The target is an FeS cluster biogenesis domain-containing protein from Nitrososphaera sp., and the sequence used here may be just one domain of it.

Target: MVRITVSPDAARYLIRKMKRPNVIVYRDIFRAKRGSVFILRVRAADGREPGGQFEASDHAGVTVWVESEFLRRLAPGEGISIGLDRGLIKSLKVEMASERISALA

The starting binder is a three-helix miniprotein of 77 residues: SKLFKEAVKYYKRFVQAVDNNPNKKDLRILAKIAIKKIEEFLEAAKKKGGEEAEDKVEFMKELLKDIKKKLKKIEKQ

Folding the sequences together gives this model.
């Protein structure tokens, strides 16, 4: 079962910022010598639905859209964690929660 | 590995800022930091070598190219 989490910080940030909190999780794909690699990205969409093949689920008051193909490739025990990064600029972040994550996830 | 993770971390901070925001000054700062971290990794990788290092070097060069591309777009806005 794929696990999706939205941290309390990220959920509060989204709920305060927009009327219909939703986020879109997608892959940013790069070409490398031994094939394609990706970085997982997240953006707030304020009720806008993504085009293409995405699946929705609700977590902590936030609708999370994830690419269907990416979800199908996740192994049991792998998951997606959405949080709030408080570096130079406050922003959403996304990470894979997986024991077999490639060095590039 | 530590330098690699740092480079990815700051690349992600830069692109998240581009996606969600904001003024060009902040974007330039984040880009400079990401470029610096990527270059630090590339220098360390030169000394180490190996197949795994080559894959990571190629990936980091792609990230560097993407940062420069995004900066060009930002400066045109």
């Amino acid at each position: 079962m794929v696990r999706i989490t939205v941290s309390p910080d990220a959920a509060r940030y989204l709920i305060r910022k927009m009327k219909r909190p939703n986020v879109i999780v997608y892959r940013d794909i790069f070409r490398a010598k031994r094939g394609s690699v990706f970085i997982l990205r997240v953006r707030a969409a304020d009720g806008r639905e993504p085009g293409g093949q995405f699946e929705a689920s609700d977590h902590a008051g936030v609708t999370v859209w994830v690419e269907s193909e990416f979800l199908r490739r996740l192994a049991p025990g792998e998951g997606i964690s959405i949080g709030l990064d408080r570096g130079l600029i406050k922003s959403l972040k996304v990470e894979m929660a997986s024991e077999r994550i490639s060095a590039l996830a | 590995s530590k330098l690699f993770k740092e480079a990815v971390k700051y690349y992600k901070r830069f692109v998240q800022a581009v996606d969600n925001n904001p003024n060009k000054k902040d974007l330039r700062i984040l880009a400079k930091i990401a470029i610096k971290k990527i270059e630090e990794f590339l220098e360390a990788a030169k000394k180490k070598g190996g197949e795994e290092a080559e894959d990571k070097v190629e990936f980091m060069k792609e990230l560097l190219k993407d940062i420069k591309k995004k900066l060009k777009k930002i400066e045109k806005q």

The site spreads across the target's strands and loops, with greasy side chains such as F30 and I39 and charged ones such as R41 and D85. Every structure and outcome here is computed, and nothing is measured in a lab.

Each design edits the best binder so far, the baseline. Edited positions belong to the binder, and the residues they touch belong to the target.

Problem: Four edits come together: V to K at position 15, L to F at 30, E to N at 54 and F to Y at 59. V15 rests on R41, L30 on L88 and I89, and F59 on F30, V37, I39 and L104, while E54 pairs with K33. Should this design keep, gain or lose binding?

Solution: It is likely to lose a great deal. The binder docks differently: K15 pairs with D85, its F30 meets the target's F30 and I39, Y59 moves to I89, and N54 has no lasting partner. No single edit can be blamed.

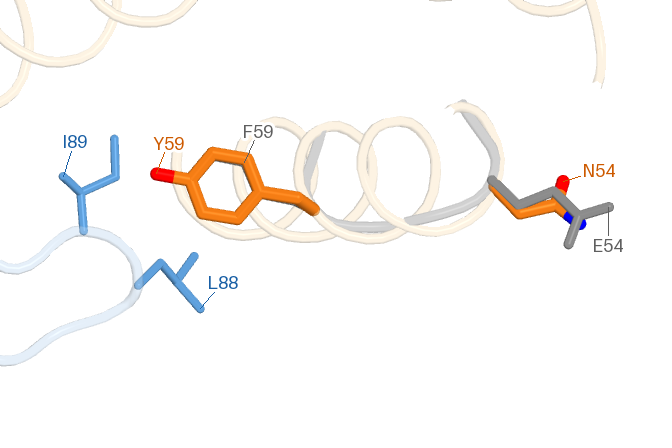
F to Y at 59 and E to N at 54 near target L88 and I89, with old side chains gray, new ones orange and target residues blue. Dashes in these pictures mark polar contacts in a single prediction; the description keeps to bonds found in a majority of the models.

Problem: The edit is R to K at position 13, where arginine lies against D85 and forms a salt bridge. Does this design retain less affinity than the baseline?

Solution: Yes, far less is predicted. K13 keeps the bridge but not the packing, and the binder's Q16 loses its hydrogen bonds to the backbone of V42 and L92. Preserving charge apparently does not guarantee the neighboring contacts.

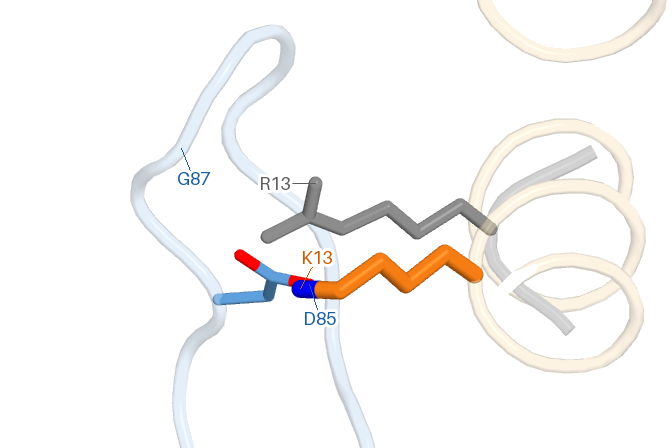
R to K at 13, with target D85 and G87.

Problem: How does F to Y at position 59, on its own, alter recognition? The old ring sits among F30, V37, I39 and L104.

Solution: Predicted recognition worsens sharply, and the binder cannot be placed reliably. The added hydroxyl may suit this greasy patch poorly, at least with the starting neighbors.

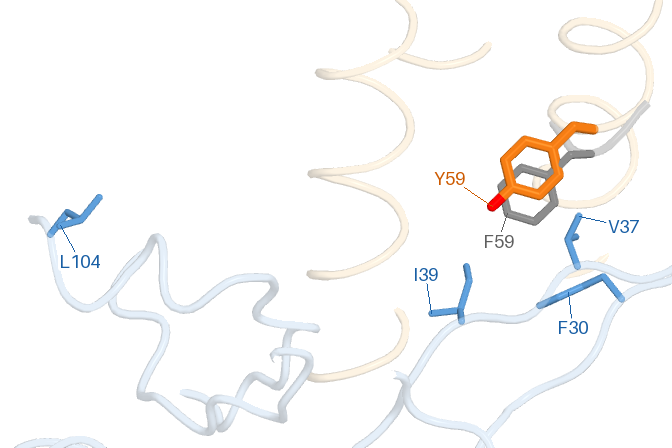
F to Y at 59, with target F30, V37, I39 and L104.

Problem: Take V to E at position 15, E to Y at 51, E to Q at 58 and F to M at 59. The old residues touch R41, R34, K33 and the greasy patch, respectively. Is binding expected to hold, rise or fall?

Solution: It is expected to fall steeply. No dependable arrangement emerges, so contacts cannot identify the cause.

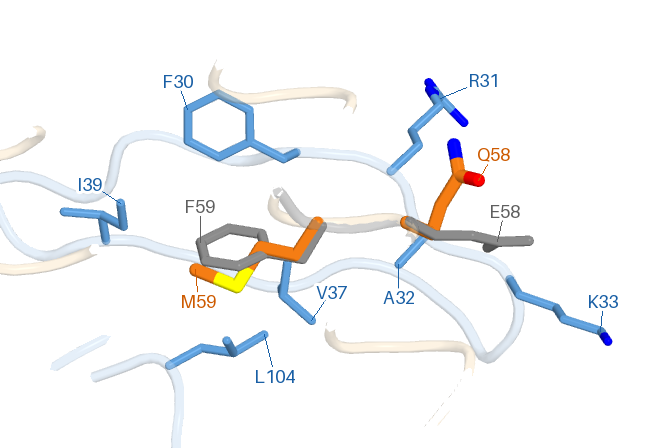
F to M at 59 and E to Q at 58, overlaid near target F30, K33, V37 and I39.

Problem: Combine R to K at position 13, Q to D at 16, F to Y at 59 and L to F at 63. R13 pairs with D85, Q16 bonds to the backbone of V42 and L92, and F59 and L63 share F30 and I39. Is less affinity retained?

Solution: No, it is predicted to hold more, and this becomes the baseline. K13 still pairs with D85, D16 bridges to R41, F63 covers F30 and I39, and Y59 lies on F30, A32 and V37. The binder's E51 loses its bridge to R34. Two of these edits fared badly alone, so context matters. Perhaps F63 fills the patch while Y59 shifts toward the loop, but neither F63 nor D16 is tested separately.

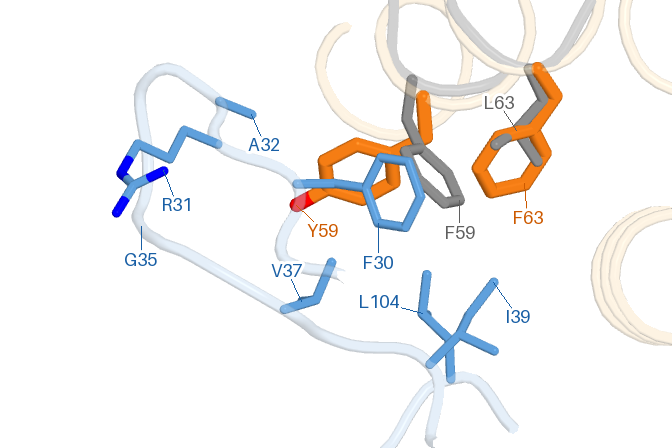
F to Y at 59 and L to F at 63, with target F30, A32, V37 and I39.

Problem: E52 only grazes R34. What does E to F at position 52 do to recognition?

Solution: Modelled recognition is about the same, and the baseline stays. The ring finds no stable partner, probably because it lies outside the interface.

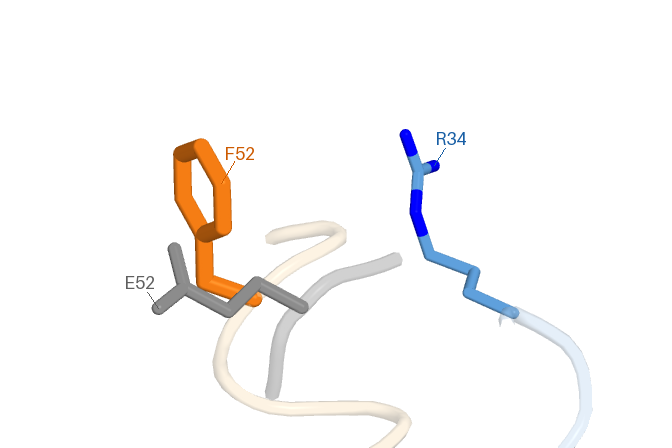
E to F at 52, with target R34.

Problem: N21, in a binder loop, hydrogen-bonds to the backbone of K90. Will N to E at position 21 keep, gain or lose binding?

Solution: It is likely to keep it, and the edit is not adopted. E21 bonds to target Y13 and pairs with K17, while the binder's D55 loses a bond to the R34 backbone. Gains and losses may cancel.

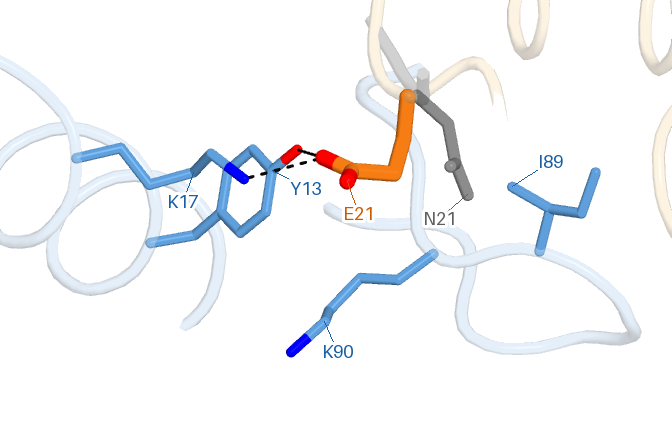
N to E at 21, with target Y13, K17, I89 and K90.

Problem: E62 just brushes F30. Does E to Q at position 62 leave less affinity than the baseline has?

Solution: No, more is predicted, and the edit is carried forward. Q62 settles against F30 and hydrogen-bonds to the R31 backbone. A neutral amide is plausibly easier to tuck beside a ring, and it can donate a hydrogen bond where glutamate cannot.

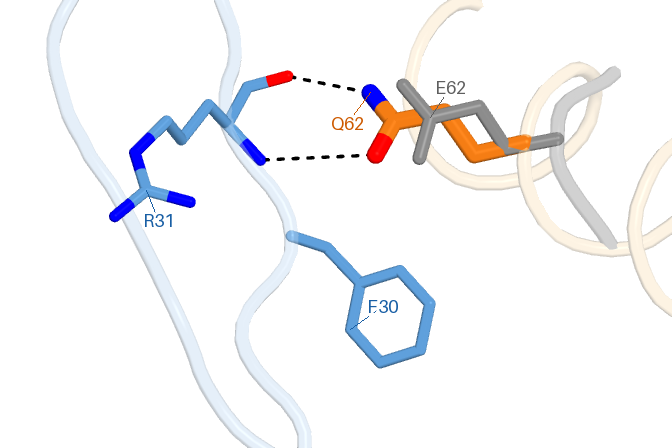
E to Q at 62, with target F30 and R31.

Problem: K12 lies along I39 and A105 and bonds to the backbone of L40 and V94. How does K to L at position 12 affect recognition?

Solution: It becomes much worse in the prediction. L12 touches I39 and R100 but makes no hydrogen bonds, and the binder's D16 loses its bridge to R41. Lysine seems to do two jobs, packing with its stem and bonding with its tip, and leucine can manage only the first.

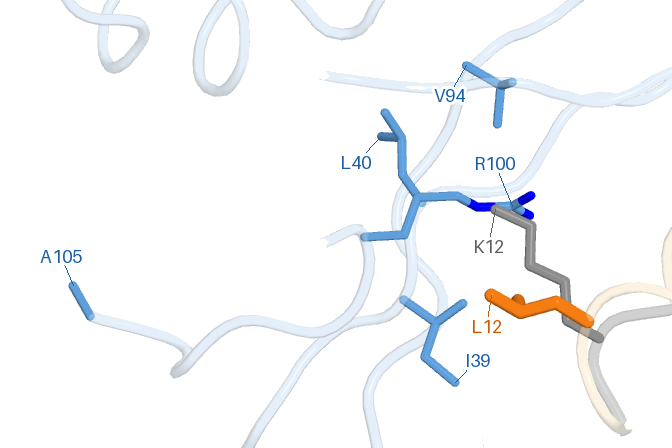
K to L at 12, with target I39, L40, V94, R100 and A105.

Problem: E51 now has only glancing contact with R34. What should E to Q at position 51 do to binding?

Solution: Binding is expected to stay level, so the baseline stands. Q51 leans on R34, but this peripheral contact seems to add little.

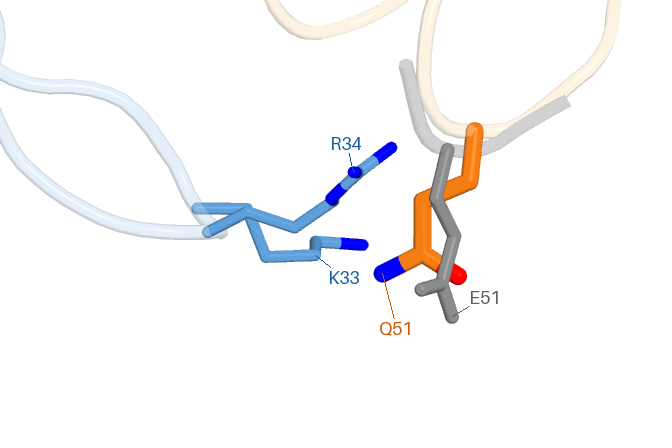
E to Q at 51, with target K33 and R34.

Problem: Consider Y to R at position 11, K to R at 12, E to L at 54 and E to P at 58. Y11 covers F30 and I39, K12 bonds to L40 and V94, E54 is free, and E58 touches A32. Is affinity lower than the baseline's?

Solution: Yes, predicted affinity is far lower, with no trustworthy docking. Putting charge on the greasy patch or proline in a helix could each hurt, but the effects cannot be separated.

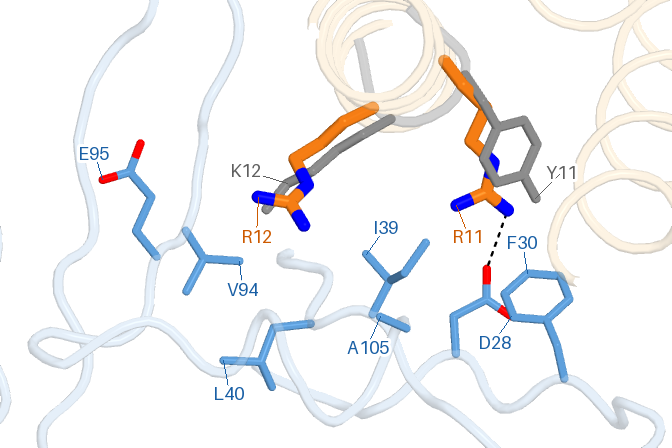
K to R at 12 and Y to R at 11, with target F30, I39, L40 and V94.

Problem: The edits are K to Q at position 12, D to N at 19, I to F at 29 and Y to H at 59. K12 bonds to L40 and V94, D19 pairs with R41, I29 skims L88, and Y59 covers F30, A32 and V37. How does recognition change?

Solution: It is modelled as worse. N19 hydrogen-bonds to Y26, R41 and V42, and F29 rests on L88. However, Q12 keeps only L40, H59 leaves F30, and the binder's D16 and N19 make no salt bridge to R41. Any of these losses may outweigh the gains.

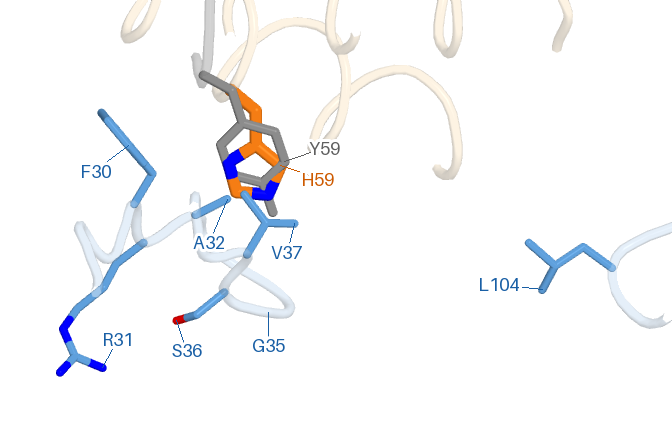
Y to H at 59, with target F30, A32 and V37.

Problem: V15 sits against R41. Does V to M at position 15 keep, gain or lose binding?

Solution: It is likely to gain, and M15 joins the baseline. It packs against R41, and its backbone hydrogen-bonds to that residue. Elsewhere on the binder, V8 reaches I39, Y11 bonds to D28, and D16 replaces N20 in bonding to the V42 backbone. The longer, flexible side chain may help the whole first helix settle.

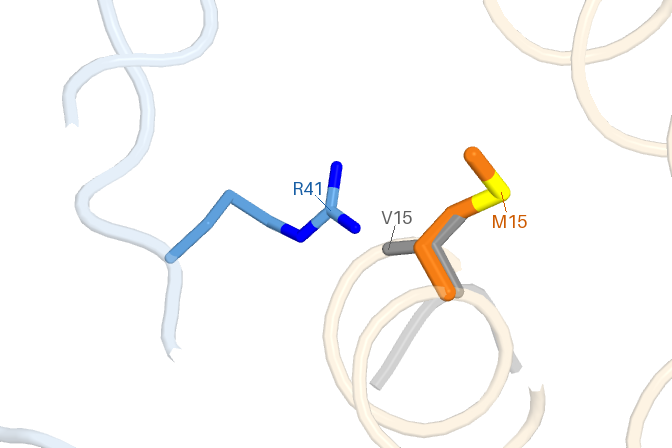
V to M at 15, with target R41.

Problem: K61 has no regular contact with the target. Does K to R at position 61 lower affinity?

Solution: No, predicted affinity is about equal, and the baseline is kept. R61 also finds no partner, which probably explains the tie.

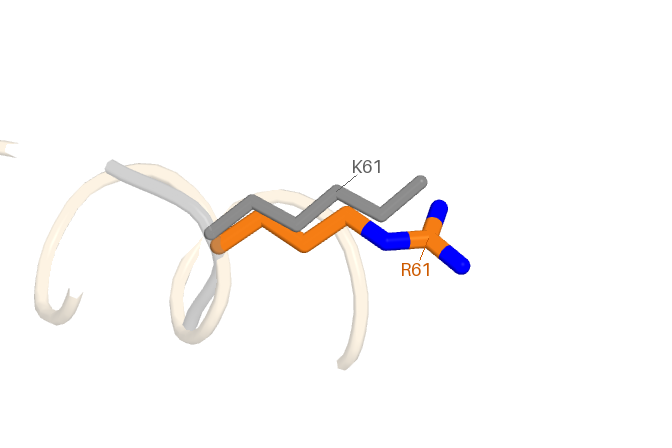
K to R at 61, with no target residue near enough to draw.

Problem: D16 pairs with R41 and bonds to the V42 backbone. How does D to F at position 16 alter recognition?

Solution: Computed recognition drops heavily. F16 touches V42, K93 and V94, but aspartate's polar contacts vanish, as do the bonds from the binder's K12 to L40 and V94. The ring probably crowds backbone that needs polar partners.

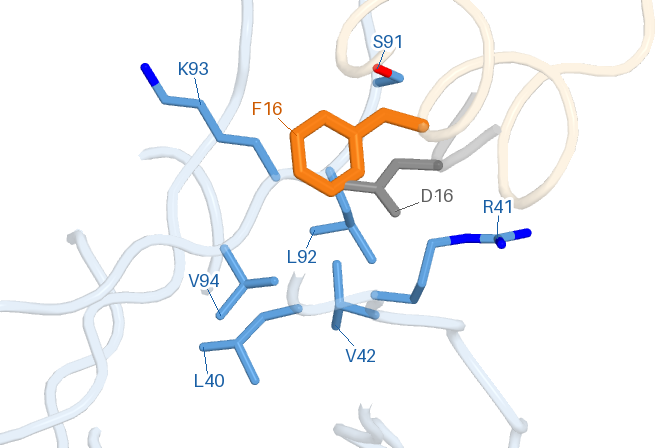
D to F at 16, with target L40, R41, V42, K93 and V94.

Problem: I29 sits just within reach of L88. Should I to L at position 29 keep, gain or lose binding?

Solution: It is likely to keep it, leaving the baseline in place. L29 packs against L88 and the binder's N20 regains its V42 bond, yet neither seems to matter much.

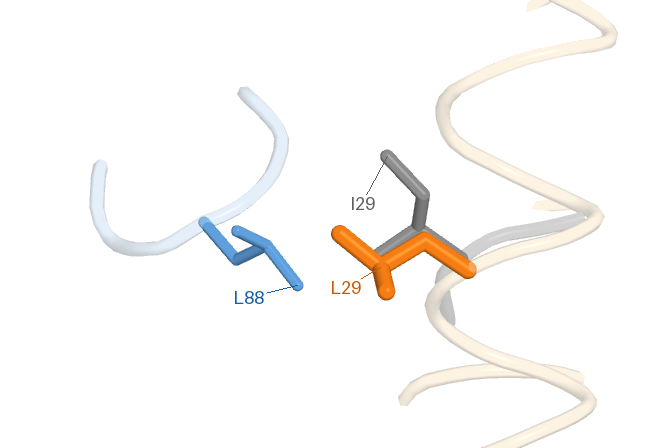
I to L at 29, with target L88.

The best design carries K13, M15, D16, Y59, Q62 and F63. Its interface is confidently modelled, and it is predicted to bind far better than the start.

Final sequence: SKLFKEAVKYYKKFMDAVDNNPNKKDLRILAKIAIKKIEEFLEAAKKKGGEEAEDKVEYMKQFLKDIKKKLKKIEKQ

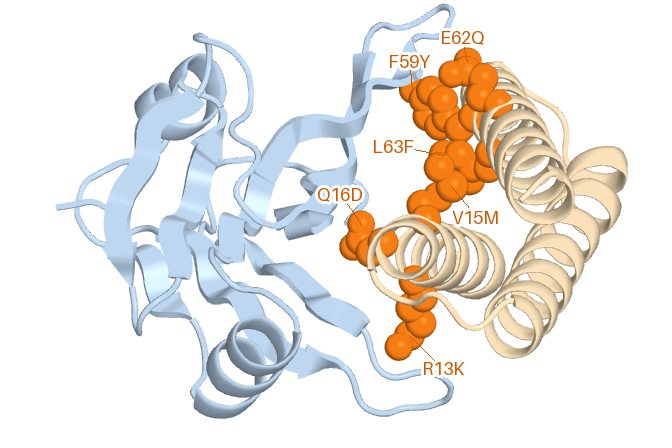
The final complex, with the target pale blue, the binder pale orange and the changed side chains as orange spheres.

So what does this target want? The predictions favor a first helix that serves the strands' polar groups: lysine at 12 for the backbone of L40 and V94, methionine at 15 against R41, aspartates at 16 and 19 for R41's charge, and a positive residue at 13 for D85. They also favor aromatic rings at 11, 59 and 63 over the patch around target F30, with neutral glutamine at 62 beside it.

The edits tried at 21, 29, 51, 52 and 61 make little predicted difference. Avoid greasy replacements at 12 and 16, where lost hydrogen bonds appear costly, and avoid adding K13 or Y59 alone, since they are favored only in the set that includes D16 and F63.